The starting design is a 123-residue nanobody set against a largely helical face of its target, a DUF2877 domain-containing protein from Paenibacillus. All structures and binding outcomes here are predictions, with no experimental affinity data behind them.

Target: MGEEVFAENDQLYIGTKLSISIKELTVWQSSLSIFPIEVKTLRNNLAAAKAYINSYGKPGGMKQFAGSSCFERETMRLLEERSSGLLNALANDSMEEAAFYAIRLMGLGPGLTPSGDDFLVGLFAVIHLPQSPISKYQPWCREVVNEAAELTNEISYMALKKAAWGQVRESMGQMLHSLMYESKENMLLGLSAVLDIGSSSGTDIALGIISGLDLNLEQRWR

Starting nanobody: EVQLLESGGGEVQPGGSLRLSCAASGFTISSYLMSWYRQAPGKQREWVSTIFRSGIEFYAESVKGRFTISRDNAKNTLYLQMSSLRAEDTAVYYCATIDLFPDSSSTEPKRYWGQGTLVTVKP

Backbone model:
Amino acid sequence: MGEEVFAENDQLYIGTKLSISIKELTVWQSSLSIFPIEVKTLRNNLAAAKAYINSYGKPGGMKQFAGSSCFERETMRLLEERSSGLLNALANDSMEEAAFYAIRLMGLGPGLTPSGDDFLVGLFAVIHLPQSPISKYQPWCREVVNEAAELTNEISYMALKKAAWGQVRESMGQMLHSLMYESKENMLLGLSAVLDIGSSSGTDIALGIISGLDLNLEQRWR
Amino acid sequence: EVQLLESGGGEVQPGGSLRLSCAASGFTISSYLMSWYRQAPGKQREWVSTIFRSGIEFYAESVKGRFTISRDNAKNTLYLQMSSLRAEDTAVYYCATIDLFPDSSSTEPKRYWGQGTLVTVKP
Repeated sequence: MGEEVFAENDQLYIGTKLSISIKELTVWQSSLSIFPIEVKTLRNNLAAAKAYINSYGKPGGMKQFAGSSCFERETMRLLEERSSGLLNALANDSMEEAAFYAIRLMGLGPGLTPSGDDFLVGLFAVIHLPQSPISKYQPWCREVVNEAAELTNEISYMALKKAAWGQVRESMGQMLHSLMYESKENMLLGLSAVLDIGSSSGTDIALGIISGLDLNLEQRWR
Repeated sequence: EVQLLESGGGEVQPGGSLRLSCAASGFTISSYLMSWYRQAPGKQREWVSTIFRSGIEFYAESVKGRFTISRDNAKNTLYLQMSSLRAEDTAVYYCATIDLFPDSSSTEPKRYWGQGTLVTVKP
């Protein structure tokens, strides 16, 4: 495009007739923090994060709550069963079994960002932490996402595809960095920003992140 | 009907090499991910290697760098090239494929297995 492009006052101008608010855009981050050699901060922060999610995580997806409809309870049961199967398969390096469970998570849950997809987005982000034990699964993420175009909607498929290549929301990158390197107070701010995404999407993403970091800690001690 | 037939097992000295073959019938091997498993005497069957439909390969840590999975789509045959064999590689080796798209109520993967081929690495 040969037109003049410039930014001013949170607007991106393209020519004389088009402007786009850059303050309203979701910022995508393609550079994730390196997984730490010393994991004491991460281990302590993970414990605090799990407690925080139990207290303040939003129901309707992966997090069960009293009064759920019969349909919602069955969906939560399937989400738990399939995510547990996936994590166990990854812990045992069973890539085919992991693919089976990941595919069965795709599209599972209502809305434009189903809970299964959101969990996978969080997990895939952790797989892309440089120097992490589970970074060896990056090619597997890409193979699994190739199946997703027909299993979920286009909005969620694009999020999965980006995460399979290590591209995530800025808030997710900040949450990951704070879990690994920052104080509990700063970590809870980063976690809260992710939990605020959508209705239950942020909670589902956060649970994927927590699960991936647990798997990294388990693989570190093997 | 899906059938998988392994061959190429036998006895080998430590440090030696073998190539296992798995002839498939009833389906097109390139349309599925294909795996090798093994079962040592008195032990549970364990995953060894998988090749995805794209050709991307994955290996168990215990065999990485020593084993190579491959396929010949024209012959509808899966291979496992084993080198630097050790006593702990002694096992019955099984070819397998997994149904990635089972019925919606299935809680466990459905696998199709061959009968196995024995590999013995002499002490």

Numbering runs sequentially along each chain, without an antibody scheme. The nanobody's CDR2 loop covers target Met95, Trp140 and Glu143, while CDR3 lies across target Phe100, Ile103 and Arg104. Between them, binder Ser35, Tyr37 and Arg111 converge on target Glu96. Each trial mutates the parent sequence, meaning the best design so far.

## Trial 1: S54D/E108L

S54D/E108L ranks worse than the starting design. In CDR2, Ser54 hydrogen-bonds to target Glu143, which an aspartate might repel. In CDR3, Glu108 only grazes target Phe100 and Tyr101. The variant cannot be placed reliably, so its contacts are unknown.

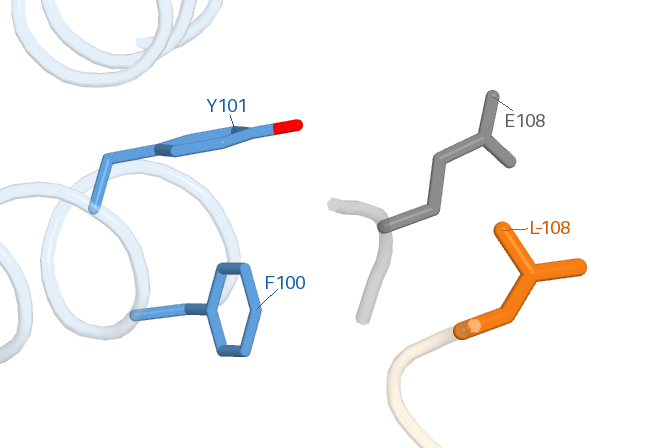
E108L overlaid on the parent's pose near target Phe100 and Tyr101, with the old side chain gray, the new one orange and target residues blue. Only one of the repeated predictions is pictured each time, with dashes for its possible hydrogen bonds; the text counts only contacts that most of the models share.

## Trial 2: I98L/R111H

The CDR3 pair I98L/R111H is predicted to be neutral, and the parent sequence stays. Leucine rests against target Glu96 as isoleucine did. His111 replaces salt bridges to target Glu96 and Glu97 with a hydrogen bond to Glu96, perhaps offset by binder Pro102 newly meeting target Arg104.

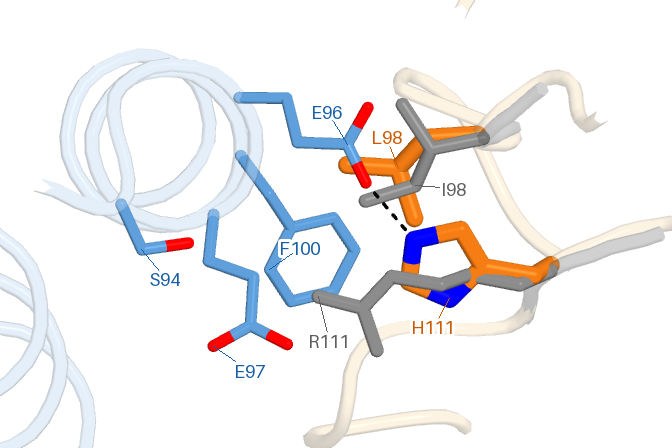
I98L/R111H with target Ser94, Glu96, Glu97 and Phe100.

## Trial 3: F52Y/F58L

F52Y/F58L in CDR2 is a predicted loss. Both phenylalanines lie against target Met95 and Trp140. Adding a hydroxyl to one and removing the other's ring may spoil that hydrophobic fit, though no dependable pose emerges to show it.

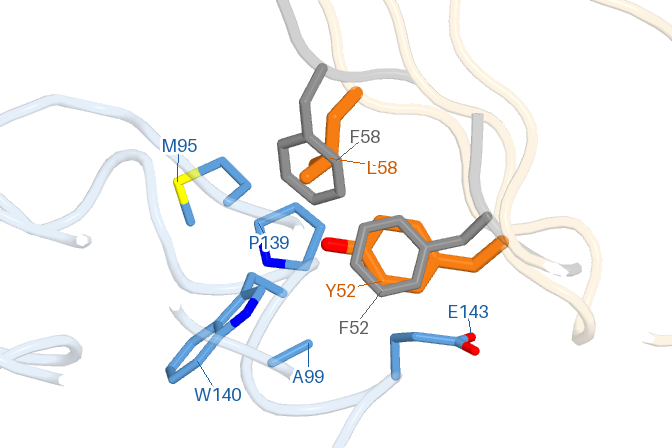
F52Y/F58L with target Met95, Ala99, Pro139, Trp140 and Glu143.

## Trial 4: P102D

P102D in CDR3 ranks about the same and is not kept. Proline's contact with target Phe100 gives way to a backbone hydrogen bond to target Arg104. That arginine also gains a bond from binder Leu100 but loses one from binder Ser106, suggesting a roughly even trade.

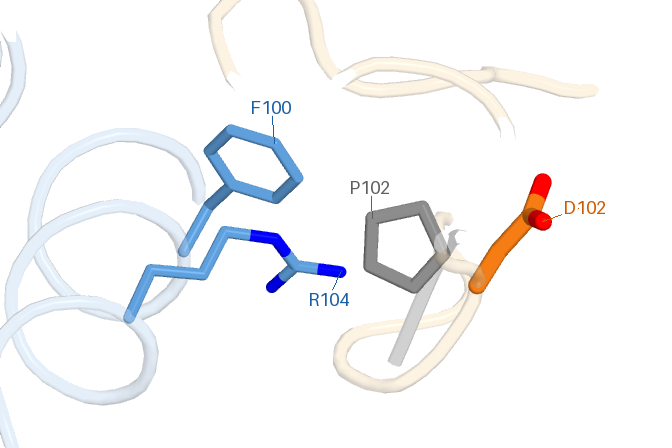
P102D with target Phe100 and Arg104.

## Trial 5: R53K/T107S

R53K/T107S ranks better and becomes the parent sequence. Lysine preserves CDR2's salt bridge to target Glu147. In CDR3, Thr107 touched target Glu81 and made a backbone hydrogen bond to target Tyr101, whereas serine only skims them. These contacts do not explain the gain.

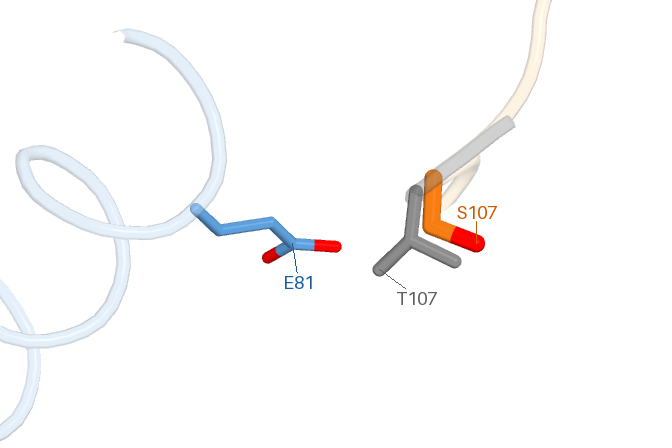
T107S beside target Glu81.

## Trial 6: K53E/I98P

K53E/I98P is predicted to be strongly deleterious, leaving no trustworthy pose. Glutamate would face target Glu147 with a like charge where lysine formed a salt bridge. Proline may also distort CDR3 where Ile98 meets target Glu96.

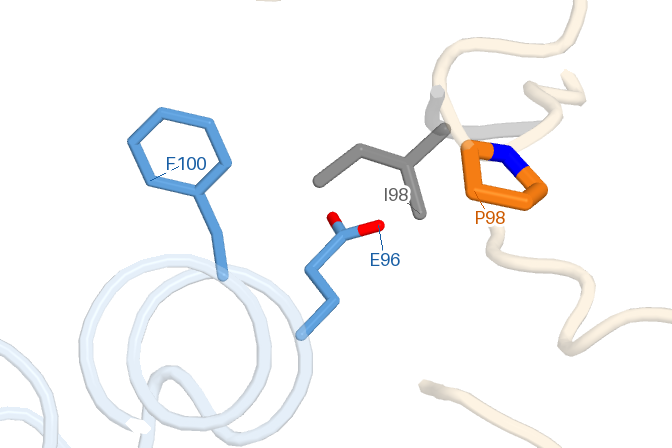
I98P overlaid on the parent's pose, with target Glu96 and Phe100.

## Trial 7: S54G/I98L

S54G/I98L is predicted to boost binding and is carried forward. Gly54 hydrogen-bonds to target Glu143 through its backbone, replacing serine's bond. Leu98 stays against target Glu96, now joined by binder Thr50. Glycine's flexibility may help CDR2 settle, but this pairing cannot separate the two mutations.

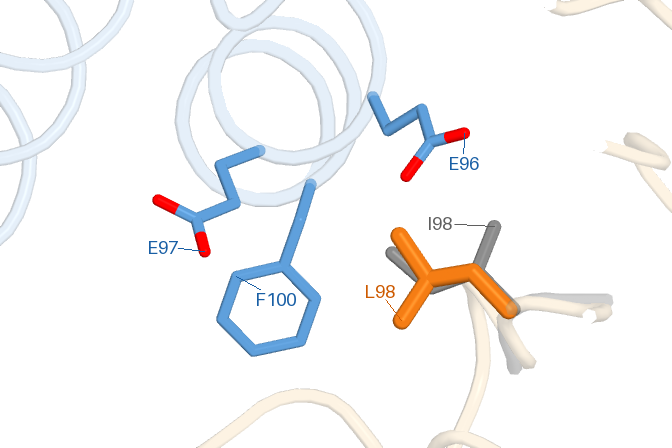
I98L with target Glu96, Glu97 and Phe100.

## Trial 8: I56V

I56V in CDR2 brings a predicted gain and joins the parent sequence. Isoleucine leaned on target Glu143. Valine keeps that contact, adds a backbone hydrogen bond to it and reaches target Pro139. The shorter side chain plausibly lets the loop sit closer.

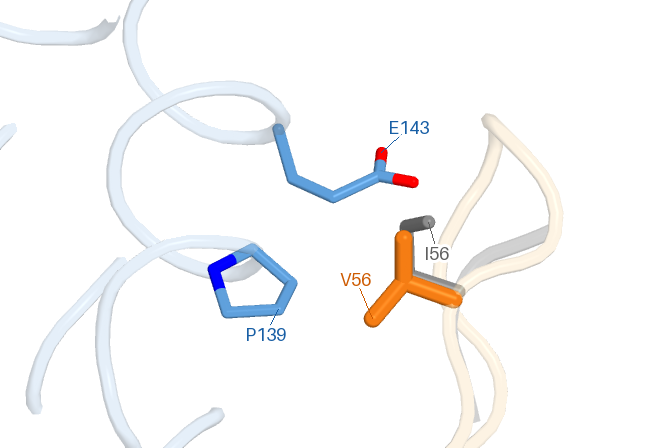
I56V with target Pro139 and Glu143.

## Trial 9: D103Q/S107F

D103Q/S107F in CDR3 ranks far worse. Both positions previously only brushed the target; now Gln103 lies against target Arg104 and Phe107 against target Leu78. Meanwhile, binder Leu98 loses target Glu96 and binder Leu100 loses target Ile103. The new peripheral contacts may pull the loop off its central ones.

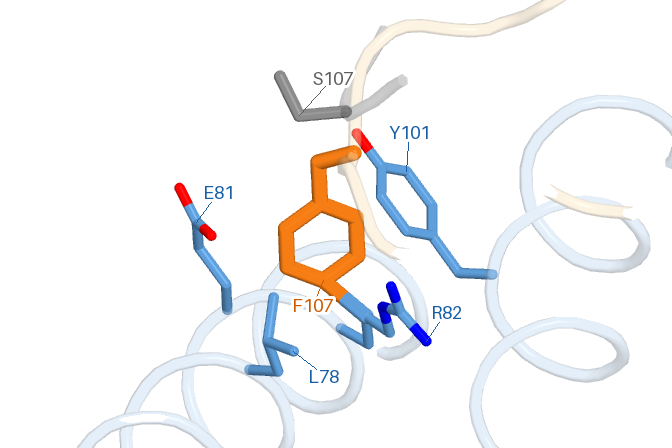
S107F with target Leu78, Glu81, Arg82 and Tyr101.

## Trial 10: S35R/F101I

S35R/F101I is a large predicted loss, with no reliable placement. In CDR1, little Ser35 hydrogen-bonds to target Glu96, and arginine may be too bulky there despite its complementary charge. In CDR3, isoleucine removes a ring that covered target Ile103, Glu147 and Leu151.

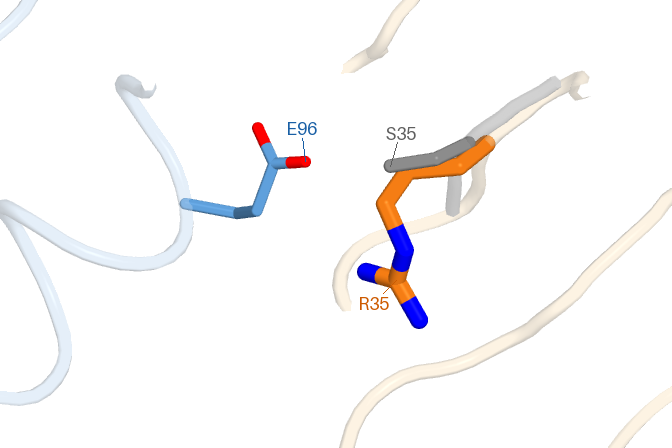
S35R beside target Glu96.

## Trial 11: L98R/R111H

L98R/R111H is predicted to diminish binding sharply, and its pose is uncertain. It replaces a hydrophobic residue lying against target Glu96 and Phe100 and removes the arginine bridging target Glu96 and Glu97. R111H was tolerated in trial 2, which casts suspicion on Arg98, although the parent sequence differed then.

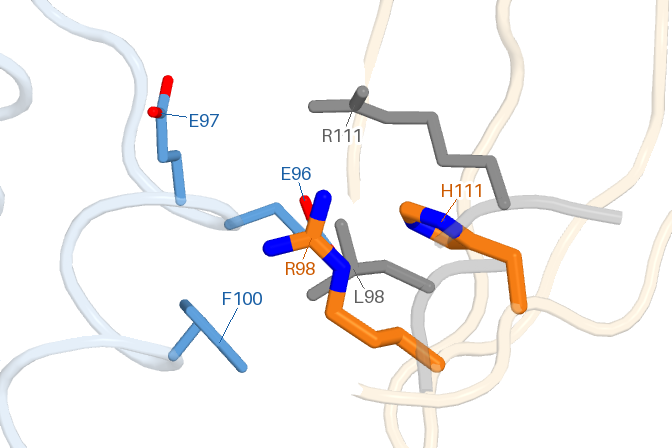
L98R/R111H with target Glu96, Glu97 and Phe100.

## Trial 12: G54R/V56K

With G54R/V56K in CDR2, the design ranks far worse. Arg54 meets target Asn146 and Lys56 rests on target Glu143, but both positions lose their backbone hydrogen bonds to Glu143. Binder Phe52 also leaves target Met95 and Trp140. Long side chains seem to unseat this turn, even when their charge suits the surface.

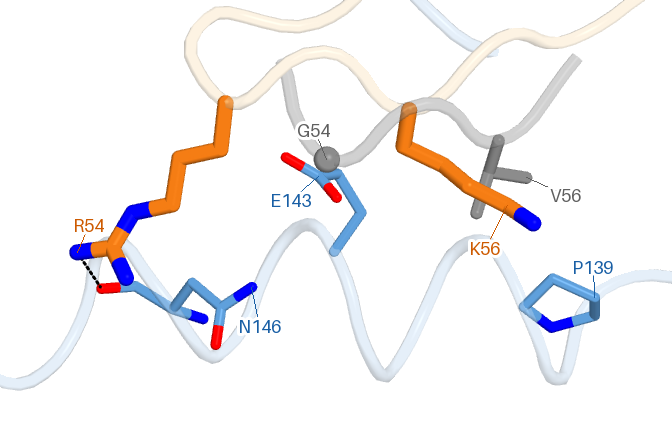
G54R/V56K with target Pro139, Glu143 and Asn146.

## Trial 13: K53R/S106P

A large predicted loss follows K53R/S106P. Arg53 hydrogen-bonds with target Asn146 and Glu147 but lacks lysine's salt bridge. In CDR3, Pro106 forfeits serine's backbone bond to target Arg104. Binder Ser35 also loses target Glu96 and binder Phe52 loses target Met95, suggesting a wider shift.

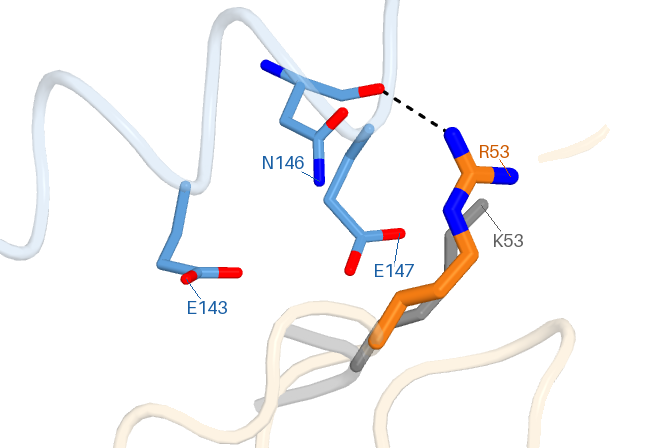
K53R with target Glu143, Asn146 and Glu147.

## Trial 14: S35Q/S106W

S35Q/S106W is predicted to be highly deleterious. Ser35 bonded to target Glu96, and the backbone of Ser106 to target Arg104. Larger residues could crowd either site, but the variant has no convincing pose to check.

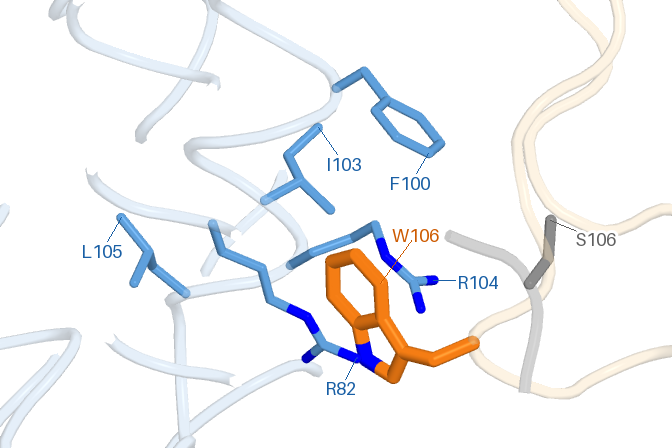
S106W overlaid on the parent's pose, with target Arg82, Phe100, Ile103, Arg104 and Leu105.

## Trial 15: L100I/P102D

L100I/P102D in CDR3 ranks worse. Ile100 retains target Phe100 but loses leucine's contacts with target Ala99 and Ile103. Both new residues make backbone bonds to target Arg104, while binder Ser106 loses its own. Since P102D alone was neutral earlier, isoleucine's different branching is the likelier cause.

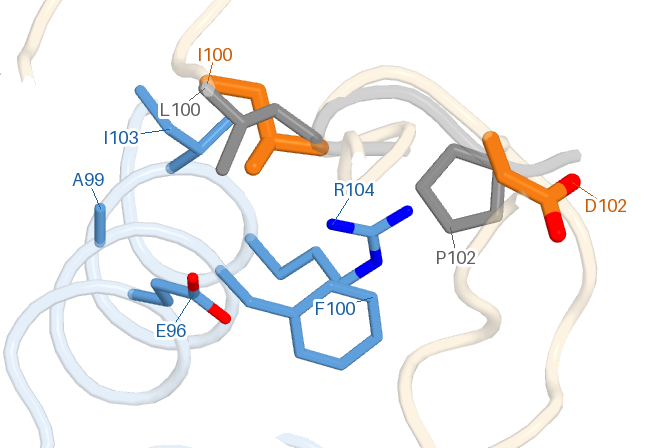
L100I/P102D with target Glu96, Ala99, Phe100, Ile103 and Arg104.

## Trial 16: K53R/P102G

K53R/P102G is predicted to diminish binding. Arg53 keeps the salt bridge to target Glu147, but Gly102 gives up proline's contact with target Phe100. Aspartate lost that contact without penalty, so glycine's flexibility or the arginine may be responsible.

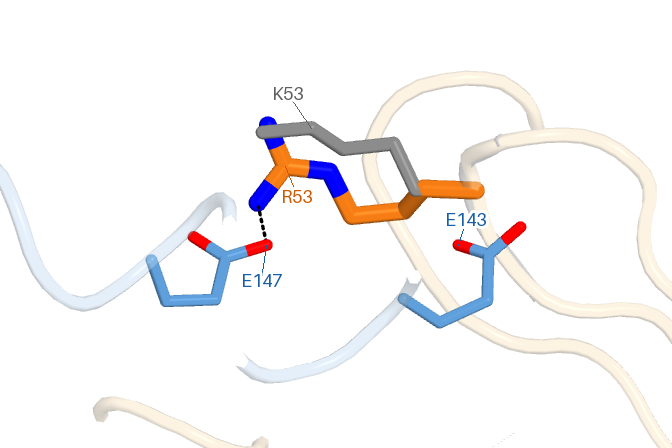
K53R with target Glu143 and Glu147.

## Trial 17: K53R/G54S

K53R/G54S restores two starting residues and ranks worse. Arg53 still forms a salt bridge with target Glu147, and Ser54 hydrogen-bonds to target Glu143. However, binder Phe52 loses target Met95 and Trp140, and binder Val56 loses target Pro139. Lysine and glycine together appear to seat CDR2 better.

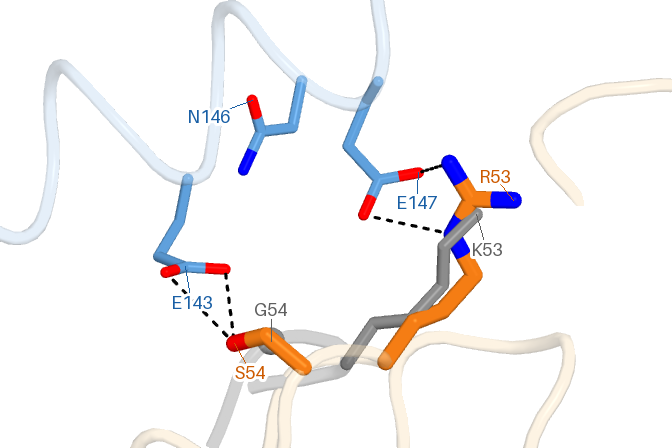
K53R/G54S with target Glu143, Asn146 and Glu147.

## The resulting design

The best design comes from trial 8. It carries R53K/S54G/I56V/I98L/T107S, ranks far better than the start and has a confidently predicted interface.

Final nanobody: EVQLLESGGGEVQPGGSLRLSCAASGFTISSYLMSWYRQAPGKQREWVSTIFKGGVEFYAESVKGRFTISRDNAKNTLYLQMSSLRAEDTAVYYCATLDLFPDSSSSEPKRYWGQGTLVTVKP

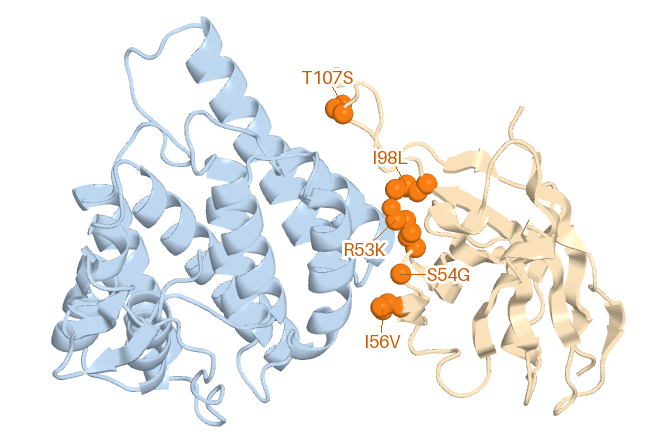
The final complex, with the target pale blue, the binder pale orange and side chains that differ from the start as orange spheres.

## What this target wants

The predictions favor a compact CDR2, with Lys53 pairing with target Glu147 and Gly54, Gly55 and Val56 offering backbone hydrogen bonds to target Glu143. Alongside them, binder Phe52 and Phe58 supply aromatic cover for target Met95 and Trp140.

Around target Glu96, the favored arrangement combines hydrogen bonds from a small Ser35 and from Tyr37 with a hydrophobic Leu98 and a salt bridge from Arg111, though histidine was tolerated there in one pairing. In CDR3, nonpolar Leu100 and Phe101 cover the patch around target Phe100, Ile103 and Leu151, while the loop's backbone bonds to target Arg104.

The predictions disfavor acidic residues at binder positions 53 and 54, bulky ones at 35, 54, 106 and 107, lysine at 56, and proline or arginine at 98. These warnings come from paired mutations, so each is tentative. Even on this acidic face, a close fit appears to matter more than extra positive charge.